# Side-chain swaps in an antibody Fv against a bacterial acyloxyacyl hydrolase

The site on this bacterial acyloxyacyl hydrolase poses a problem of mixed chemistry. Glutamates and lysines lie among prolines and aliphatic side chains, so a binder must cover nonpolar surface without stranding charges away from water. All structures and binding outcomes here are computed, not measured.

Target sequence: MKWWMCGVFFSLFTLSLNAFDINKPESKEFFIAYGRDGHLKKSNQYIHYTAGVDLCYPMPLEGMQFQLEPFFSFVPLPEVAAEAGLVFFIKYTVPIKSPLKPYVRGGSGVILLSRETEEQSSLFDFASQMGLGVSIDIWGERSLLLEYRYRHVSNCDLKHPNSGIDSYIWVLGCGSPF

Starting Fv: VH: QVQLVQSGAEVKKPGSSVKVSCKASGGVSVSLGISWVRQAPGQGLEWMGWINALYDELNYAQKFQGRVIITADESSNTAYMELNSLKSEDTAVYYCAKPPPGYVSRRYYKPTNGLAIWGQGTMVTVSS VL: DIVLTQTPLSLPVSLGDQASISCRSSQSYVNEDGNTYLHWYLQKPGQSPKLLIYKVSRQASGVPDRFSGSGSGTDFTLKISRVEAEDLGVYFCSQSTPDARVTFGAGTKLELK

Here is the predicted structure of the unmutated complex.
């Protein structure tokens, strides 16, 4: 990820913050996830298991939310490590007459890695994510979330090597209003 | 710009019906939580009913049960309130209103967070 | 049905005064989520109502901090710390139920002395 792309994402985030009160989320999500890179050799694989929460805030368009997602990951490959971070998203859930509602989200944030990798020399990095999923209405105004994400982790060319870490992520979550 | 734009003023005779439209724009949908509220000249606000078409929910105030029909047309993003068997007492400004945009759920689009978005109102005059 | 009684029905003030409007509900109603769905609206002459306060004390978007709501049980209050000319009009309290029913108080006219 190039530094100007990081700048564009943070600029969009700043503009979105002016539209809501951070202390008054409207809903919450909890999730677990499995993520991995695309490498076939075990020595090149980056695998992570993630848990996190989303604090979700209204936006002026129906079906659209701003979200803050703190998370933590266990990384068993390439070497035992951990991730911790905070990502912000814009999520749009299509308000159709169905218990199955498709959604997309995209966002960026910061991530701390406990170890360097061949692809990433810095421990403080930026994460950009995009997701496509379905929200399934269940009892008690709760929803089940099934999502596929792409994540790119890099330091925006501030330190080399910086070829980045690309992850393909499967998410299982549960959403609820406050 | 989120807006609810209502049809124009109408003059009706007693015994007739009126159908007021309410078109939503700016990223809000009439399928999610539309209330109808009226106000007789010099009087207070009176809730008439509510429709949540996405979830097939509809409630009428008891006073209007049997005389009012509230519908929503998703394709035109327009809600309608029809009041039948008009009397002179039905002379009022009729408003559509909805909660602010937010979480897509059955509960959120009830007026439990208040009615933040209002149409401009439609004057209906019933006289002989 | 819930009946909301507002007092006073007319409240003459001078600009800069503190104003207080009362709303009494015929029933104490706390919903399953622990909230009371008691709201306050301002209607200026010739305009649609504007939401000021929702769920007793929460300010709606764009509402000045001089407006505050409080109360519990059956007794609720809207306070205006310093009345401005733009605050003149009729104030309505409103209560909604989980089945989407809504009741309005009769209104309190805030007007200059």
């Amino acid at each position: 990820m190039k530094w100007w792309m990081c700048g564009v994402f943070f600029s969009l985030f700043t503009l979105s913050l002016n539209a809501f009160d951070i202390n008054k989320p409207e809903s919450k999500e909890f999730f677990i996830a499995y993520g991995r890179d695309g490498h076939l050799k075990k020595s090149n694989q980056y695998i992570h298991y993630t848990a996190g929460v989303d604090l979700c805030y209204p936006m002026p368009l129906e079906g659209m939310q701003f979200q803050l997602e703190p998370f933590f990951s266990f990384v068993p490959l390439p070497e035992v490590a951990a991730e911790a971070g905070l990502v912000f998203f814009i999520k749009y859930t299509v308000p159709i007459k169905s218990p199955l509602k498709p959604y997309v989200r995209g966002g960026s944030g910061v991530i701390l890695l406990s170890r360097e990798t061949e692809e990433q020399s810095s421990l403080f990095d930026f994460a950009s994510q995009m997701g496509l999923g379905v929200s399934i209405d269940i009892w008690g105004e709760r929803s089940l979330l099934l999502e596929y994400r792409y994540r790119h982790v890099s330091n925006c060319d501030l330190k080399h090597p910086n070829s980045g870490i690309d992850s393909y992520i499967w998410v299982l979550g549960c959403g609820s209003p406050f | 710009q989120v807006q609810l734009v209502q049809s124009g003023a109408e003059v009706k005779k007693p015994g007739s019906s009126v159908k007021v439209s309410c078109k939503a724009s700016g990223g809000v949908s009439v399928s999610l939580g539309i209330s109808w509220v009226r106000q007789a000249p010099g009087q207070g606000l009176e809730w008439m009913g509510w429709i949540n078409a996405l979830y097939d929910e509809l409630n009428y105030a008891q006073k209007f049960q049997g005389r009012v029909i509230i519908t929503a047309d998703e394709s035109s993003n327009t809600a309608y309130m029809e009041l039948n068997s008009l009397k002179s007492e039905d002379t009022a400004v009729y408003y559509c209103a909805k909660p602010p945009p937010g979480y897509v759920s059955r509960r959120y689009y009830k007026p439990t967070n208040g009615l933040a978005i209002w149409g401009q109102g439609t004057m209906v005059t019933v006289s002989s | 049905d819930i009946v909301l009684t507002q007092t006073p029905l007319s409240l003459p003030v001078s600009l800069g005064d503190q104003a207080s409007i009362s709303c009494r509900s015929s029933q104490s109603y706390v919903n399953e989520d622990g909230n009371t769905y008691l709201h306050w609206y301002l209607q200026k002459p010739g305009q649609s109502p504007k939401l000021l306060i929702y769920k007793v004390s929460r300010q709606a978007s764009g509402v000045p901090d001089r407006f505050s709501g409080s109360g519990s049980g059956t007794d609720f209050t809207l306070k205006i710390s310093r009345v401005e000319a733009e605050d003149l009009g009729v104030y309505f309290c409103s209560q909604s139920t989980p089945d989407a029913r809504v009741t309005f108080g009769a209104g309190t006219k805030l007007e200059l002395k």

Numbering runs sequentially along each chain rather than by an antibody scheme. Binder residues carry a VH or VL prefix, and unprefixed residues are the target's. The starting Fv engages the site through its three VH CDRs. Each mutant is built on, and compared with, the best design so far, the incumbent.

## VH L54R

On the matter of VH L54R, predicted binding suffers badly. The CDR-H2 leucine rests against P95, I96 and K97, while the mutant has no reliable pose. Arginine probably suits neither the nonpolar patch nor the positive charge of K97.

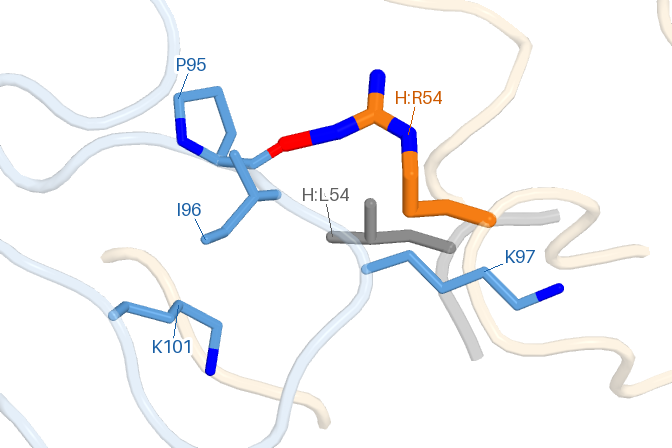
VH L54R beside P95, I96, K97 and K101, with the old side chain gray, the new one orange and target residues blue. In every panel, a dashed line is a polar contact in that particular model; the discussion ignores those that don't recur across predictions.

## VH Y109W

What VH Y109W does to modelled binding is weaken it greatly. The CDR-H3 tyrosine lies against E62, and with tryptophan no dependable complex emerges. The larger ring may not fit there.

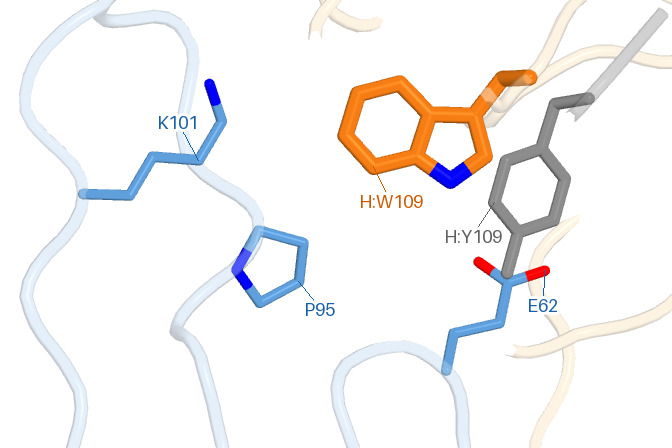
VH Y109W with E62, P95 and K101.

## VH K98N and R107K

The VH K98N/R107K mutant is predicted to bind far worse. In CDR-H3, VH K98 forms a salt bridge with E62, and VH R107 contacts E141 through packing and a backbone hydrogen bond. The mutant cannot be placed with confidence. Losing the salt bridge is a plausible cause, but neither swap is tested alone.

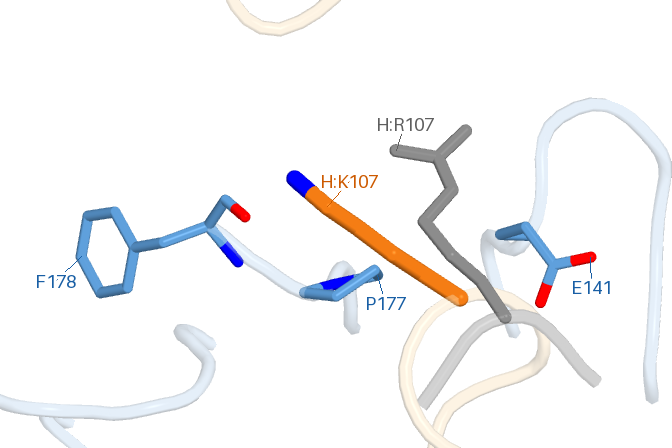
VH R107K laid onto the earlier pose, near E141, P177 and F178.

## VH Y103R

With VH Y103R, predicted binding improves. The CDR-H3 tyrosine packs against E26, S27, S176 and P177. Arginine keeps its backbone hydrogen bond to E26 and the S176 contact, and adds hydrogen bonds to S143 and the backbone of E141. Nearby, VH S105 gains a hydrogen bond to E141 as VH R106 loses one. A long, positive hydrogen-bond donor plausibly suits this acidic, polar corner, and the mutant becomes the incumbent.

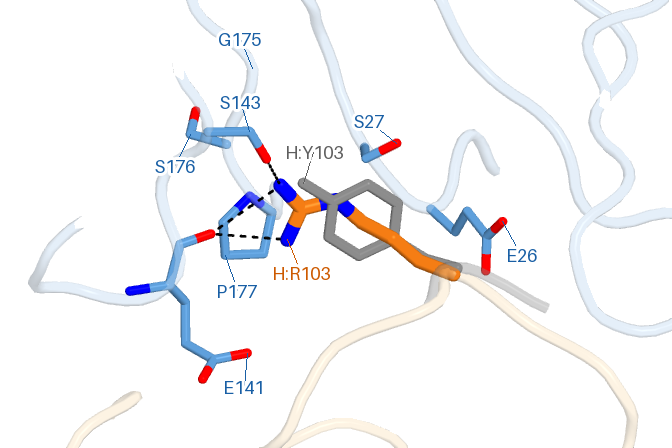
VH Y103R among E26, S27, E141, S143, S176 and P177.

## VH R107P

What VH R107P does to computed binding is weaken it sharply. Proline still touches E141, but the backbone hydrogen bond is gone, as expected of a residue with no amide hydrogen. VH S105 also loses its bond to E141, and VL D33 comes close to that like-charged glutamate. A new hydrogen bond from VH Y55 to K101 evidently does not compensate.

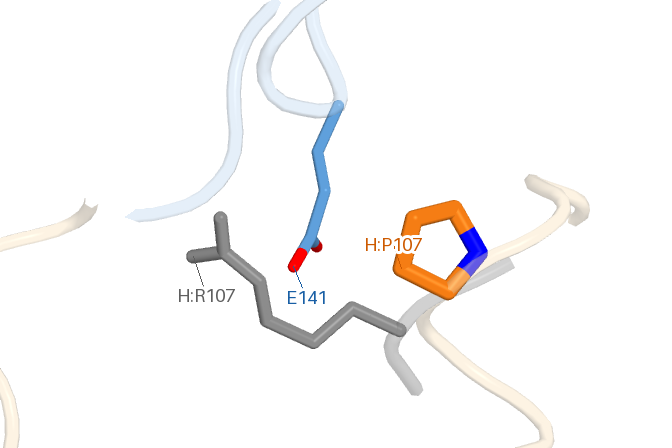
VH R107P next to E141.

## VH L54P

The VH L54P mutant is expected to bind far worse. No trustworthy pose replaces the leucine's packing on P95, I96 and K97. Proline is nonpolar, but it reaches less far and may distort CDR-H2.

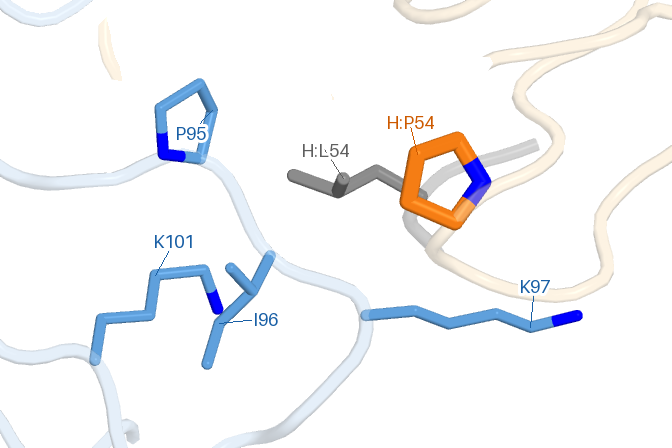
VH L54P laid onto the earlier pose, near P95, I96, K97 and K101.

## VH S29Y and L54I

For VH S29Y with L54I, predicted binding improves. In CDR-H1, tyrosine retains the serine's backbone hydrogen bond to E62, adds packing on E62 and P95, and hydrogen-bonds to Y92. Isoleucine covers the same P95 to K97 stretch as leucine. The new contacts point to the tyrosine, although the swaps are not separated. Both pass into the new incumbent, alongside VH R103.

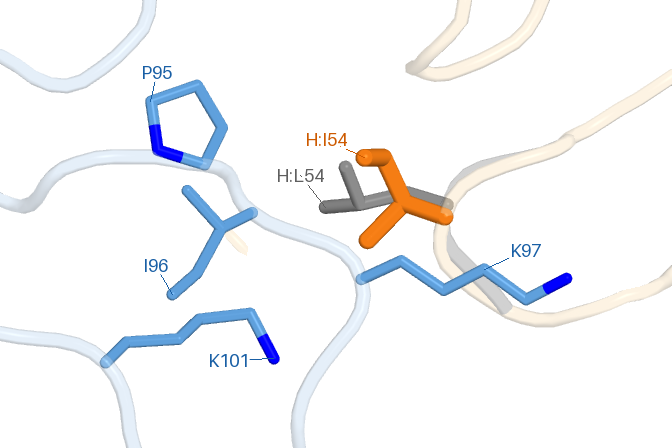
VH L54I against P95, I96, K97 and K101.

## VH R103Y

What the reversion VH R103Y does to modelled binding is leave it about as is. Tyrosine gives up the hydrogen bonds to S143 and E141 but recovers packing on S27 and P177. VH Y109 gains a hydrogen bond to E62, while VH V104 loses contact with P95. Packing seems able to stand in for polar bonds here, so arginine's earlier advantage may depend on the surrounding sequence. The incumbent keeps arginine.

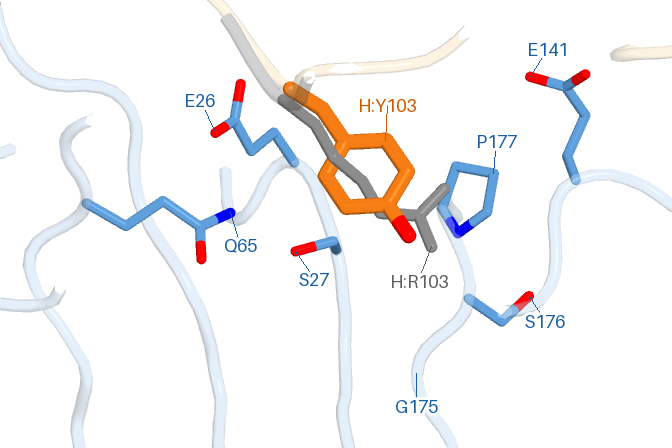
VH R103Y among E26, S27, Q65, E141, S176 and P177.

## VH V104S

The VH V104S mutant is predicted to bind much worse. The CDR-H3 valine packs on P95 and K101, and with serine the pose is uncertain. A small hydroxyl side chain is probably poor cover for the proline ring and the lysine's hydrocarbon stem.

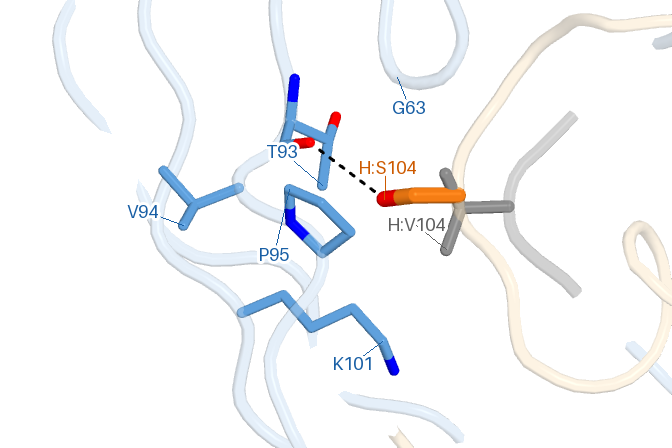
VH V104S with G63, T93, V94, P95 and K101.

## VH L32R

On the matter of VH L32R, computed binding suffers severely. The CDR-H1 leucine packs on E62, and the arginine mutant yields no credible complex. An opposite charge might seem attractive beside glutamate, but this position apparently needs a compact nonpolar group.

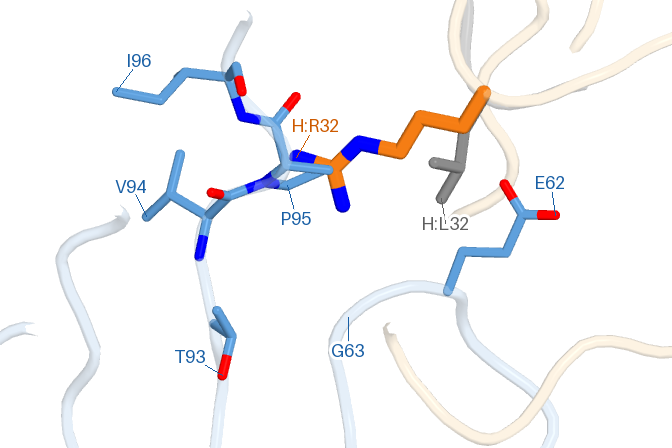
VH L32R laid onto the earlier pose, near E62, G63, T93, P95 and I96.

## VH Y55A and Y108E

What VH Y55A and Y108E together do to predicted binding is weaken it greatly. VH Y55 in CDR-H2 only grazes K101 and D137, and VH Y108 in CDR-H3 only brushes E141, yet the mutant has no secure pose. The new glutamate could repel E141, but these light contacts do not settle the cause.

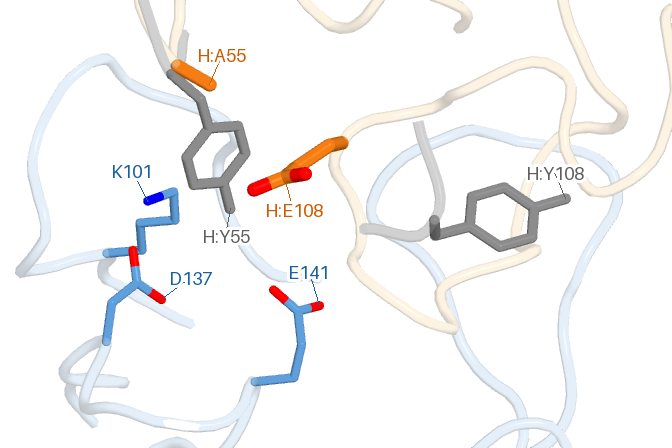
VH Y55A and Y108E laid onto the earlier pose, near K101, D137 and E141.

## VH Y55K and G102R

The VH Y55K/G102R mutant is expected to bind far worse. It cannot be reliably positioned on the target. Lysine replaces the tyrosine near K101 and D137, and arginine replaces a CDR-H3 glycine that makes slight contact with E26 and P58. Crowding or lost backbone flexibility could contribute, as could removing the tyrosine.

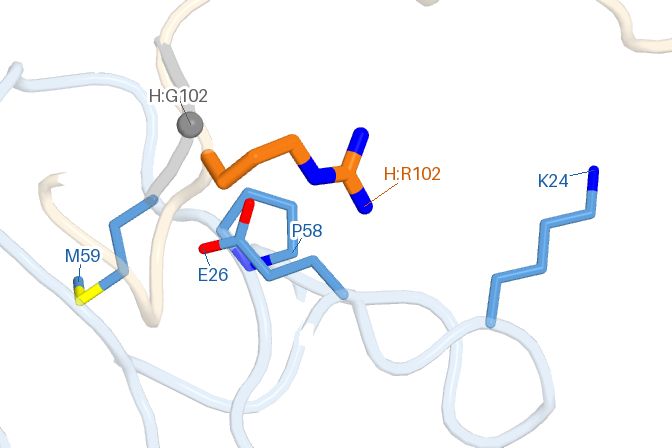
VH G102R laid onto the earlier pose, near K24, E26, P58 and M59.

## VH G27V and R103H

With VH G27V and R103H, modelled binding suffers heavily. The CDR-H1 glycine bonds backbone to backbone with E62, whereas valine makes no lasting target contact. Histidine keeps the E26 bond and packs on Q65, but reaches neither S143 nor E141. VH L32 loses E62, and VH S105 loses E141. New contacts with G63, T93 and F178 suggest a shifted fit, which cannot be assigned to either swap.

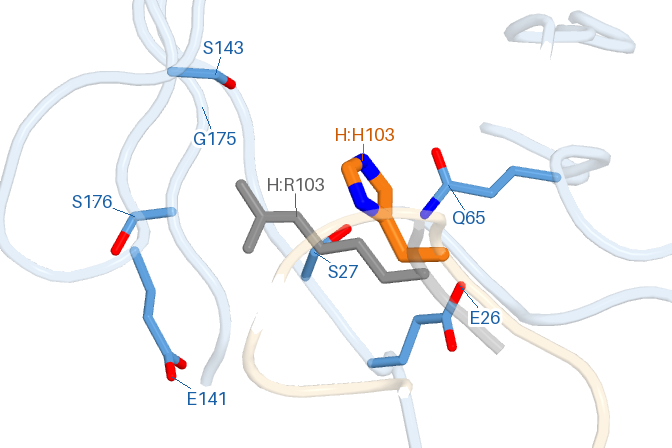
VH R103H among E26, Q65, E141, S143 and S176.

## VH V28F and Y29G

What VH V28F and Y29G do to computed binding is weaken it sharply. The valine's packing on E62 dwindles to a glancing phenylalanine contact with L61 and E62. Glycine scarcely meets E62 and lacks the tyrosine's contacts with Y92 and P95. VH G27 and VH L32 also release E62, and VH P101 leaves L61, although VH V104 gains T93. Together, the swaps appear to loosen CDR-H1 from the target.

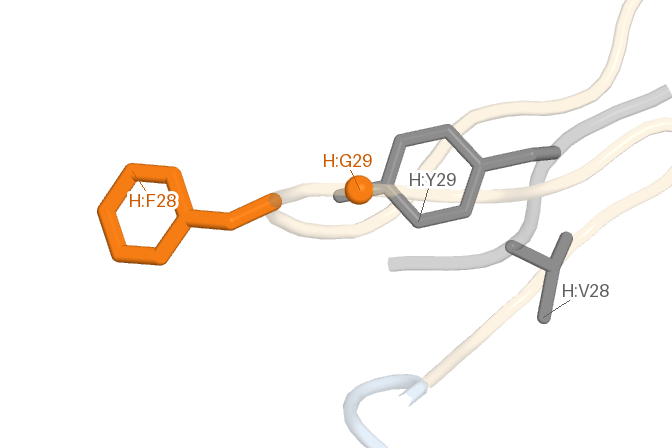
VH Y29G and V28F, with the old binder laid onto the new pose and no target residue close enough to draw.

## VH I54W and P101Y

The VH I54W/P101Y mutant is predicted to bind much worse. The isoleucine fits against P95 to K97 and the CDR-H3 proline against P60 to E62, but the mutant finds no convincing pose. Either large ring could overfill its place, and losing proline may also relax the loop.

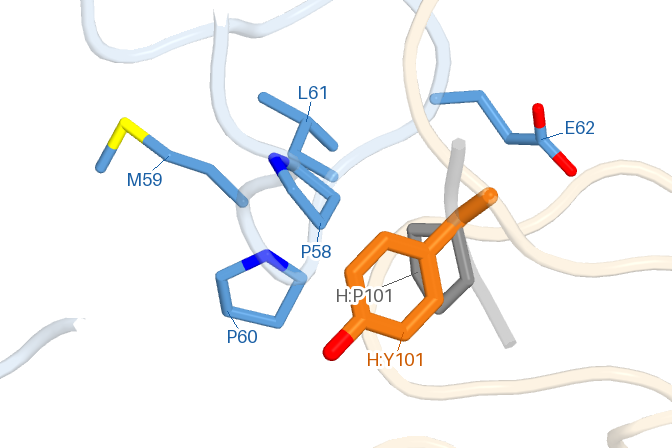
VH P101Y beside P58, M59, P60, L61 and E62.

## VH Y55N

On the matter of VH Y55N, predicted binding suffers greatly. The pose becomes unreliable, which the tyrosine's marginal contact with K101 and D137 does not explain. Its ring may support the shape of the binder's loops, a reading consistent with the alanine and lysine double mutants.

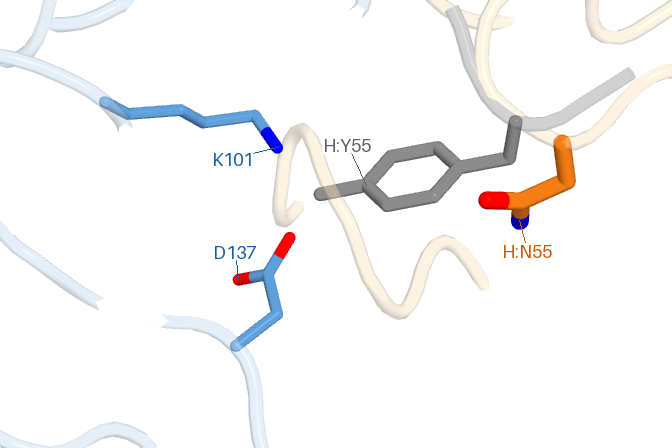
VH Y55N laid onto the earlier pose, near K101 and D137.

## The final design and the target's preferences

The best design carries VH S29Y, L54I and Y103R. Its interface is modelled with confidence, and it is predicted to bind far better than the starting Fv.

Final Fv: VH: QVQLVQSGAEVKKPGSSVKVSCKASGGVYVSLGISWVRQAPGQGLEWMGWINAIYDELNYAQKFQGRVIITADESSNTAYMELNSLKSEDTAVYYCAKPPPGRVSRRYYKPTNGLAIWGQGTMVTVSS VL: DIVLTQTPLSLPVSLGDQASISCRSSQSYVNEDGNTYLHWYLQKPGQSPKLLIYKVSRQASGVPDRFSGSGSGTDFTLKISRVEAEDLGVYFCSQSTPDARVTFGAGTKLELK

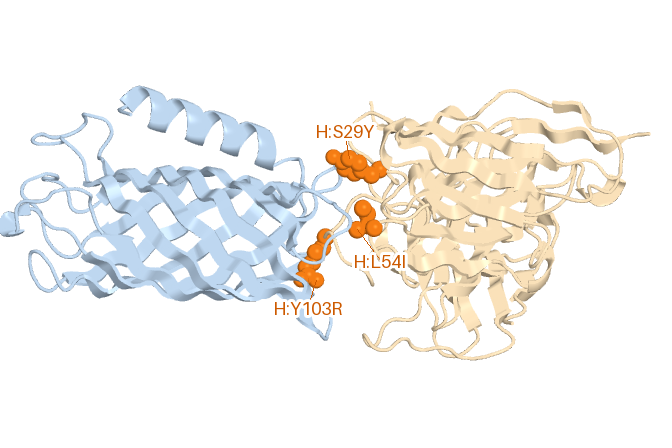
The final complex, with the target pale blue, the binder pale orange and side chains that differ from the start as orange spheres.

The predictions favor a binder that surrounds E62, with a backbone bond from VH G27, a salt bridge from VH K98, and packing from VH V28, L32, P101 and Y109. Tyrosine at VH 29 extends this cluster to Y92 and P95. Around P95 they favor branched aliphatic side chains: leucine or isoleucine at VH 54 and valine at VH 104, with VH D56 pairing with K97 nearby. On the E26 and E141 side, VH 103 accepts arginine or tyrosine, while VH S105 and the backbone of VH R107 hydrogen-bond to E141.

The predictions disfavor arginine at VH 32 or 54, proline at VH 54 or 107, serine at VH 104 and tryptophan at VH 109. They also favor keeping VH Y55, despite how little of the target it touches.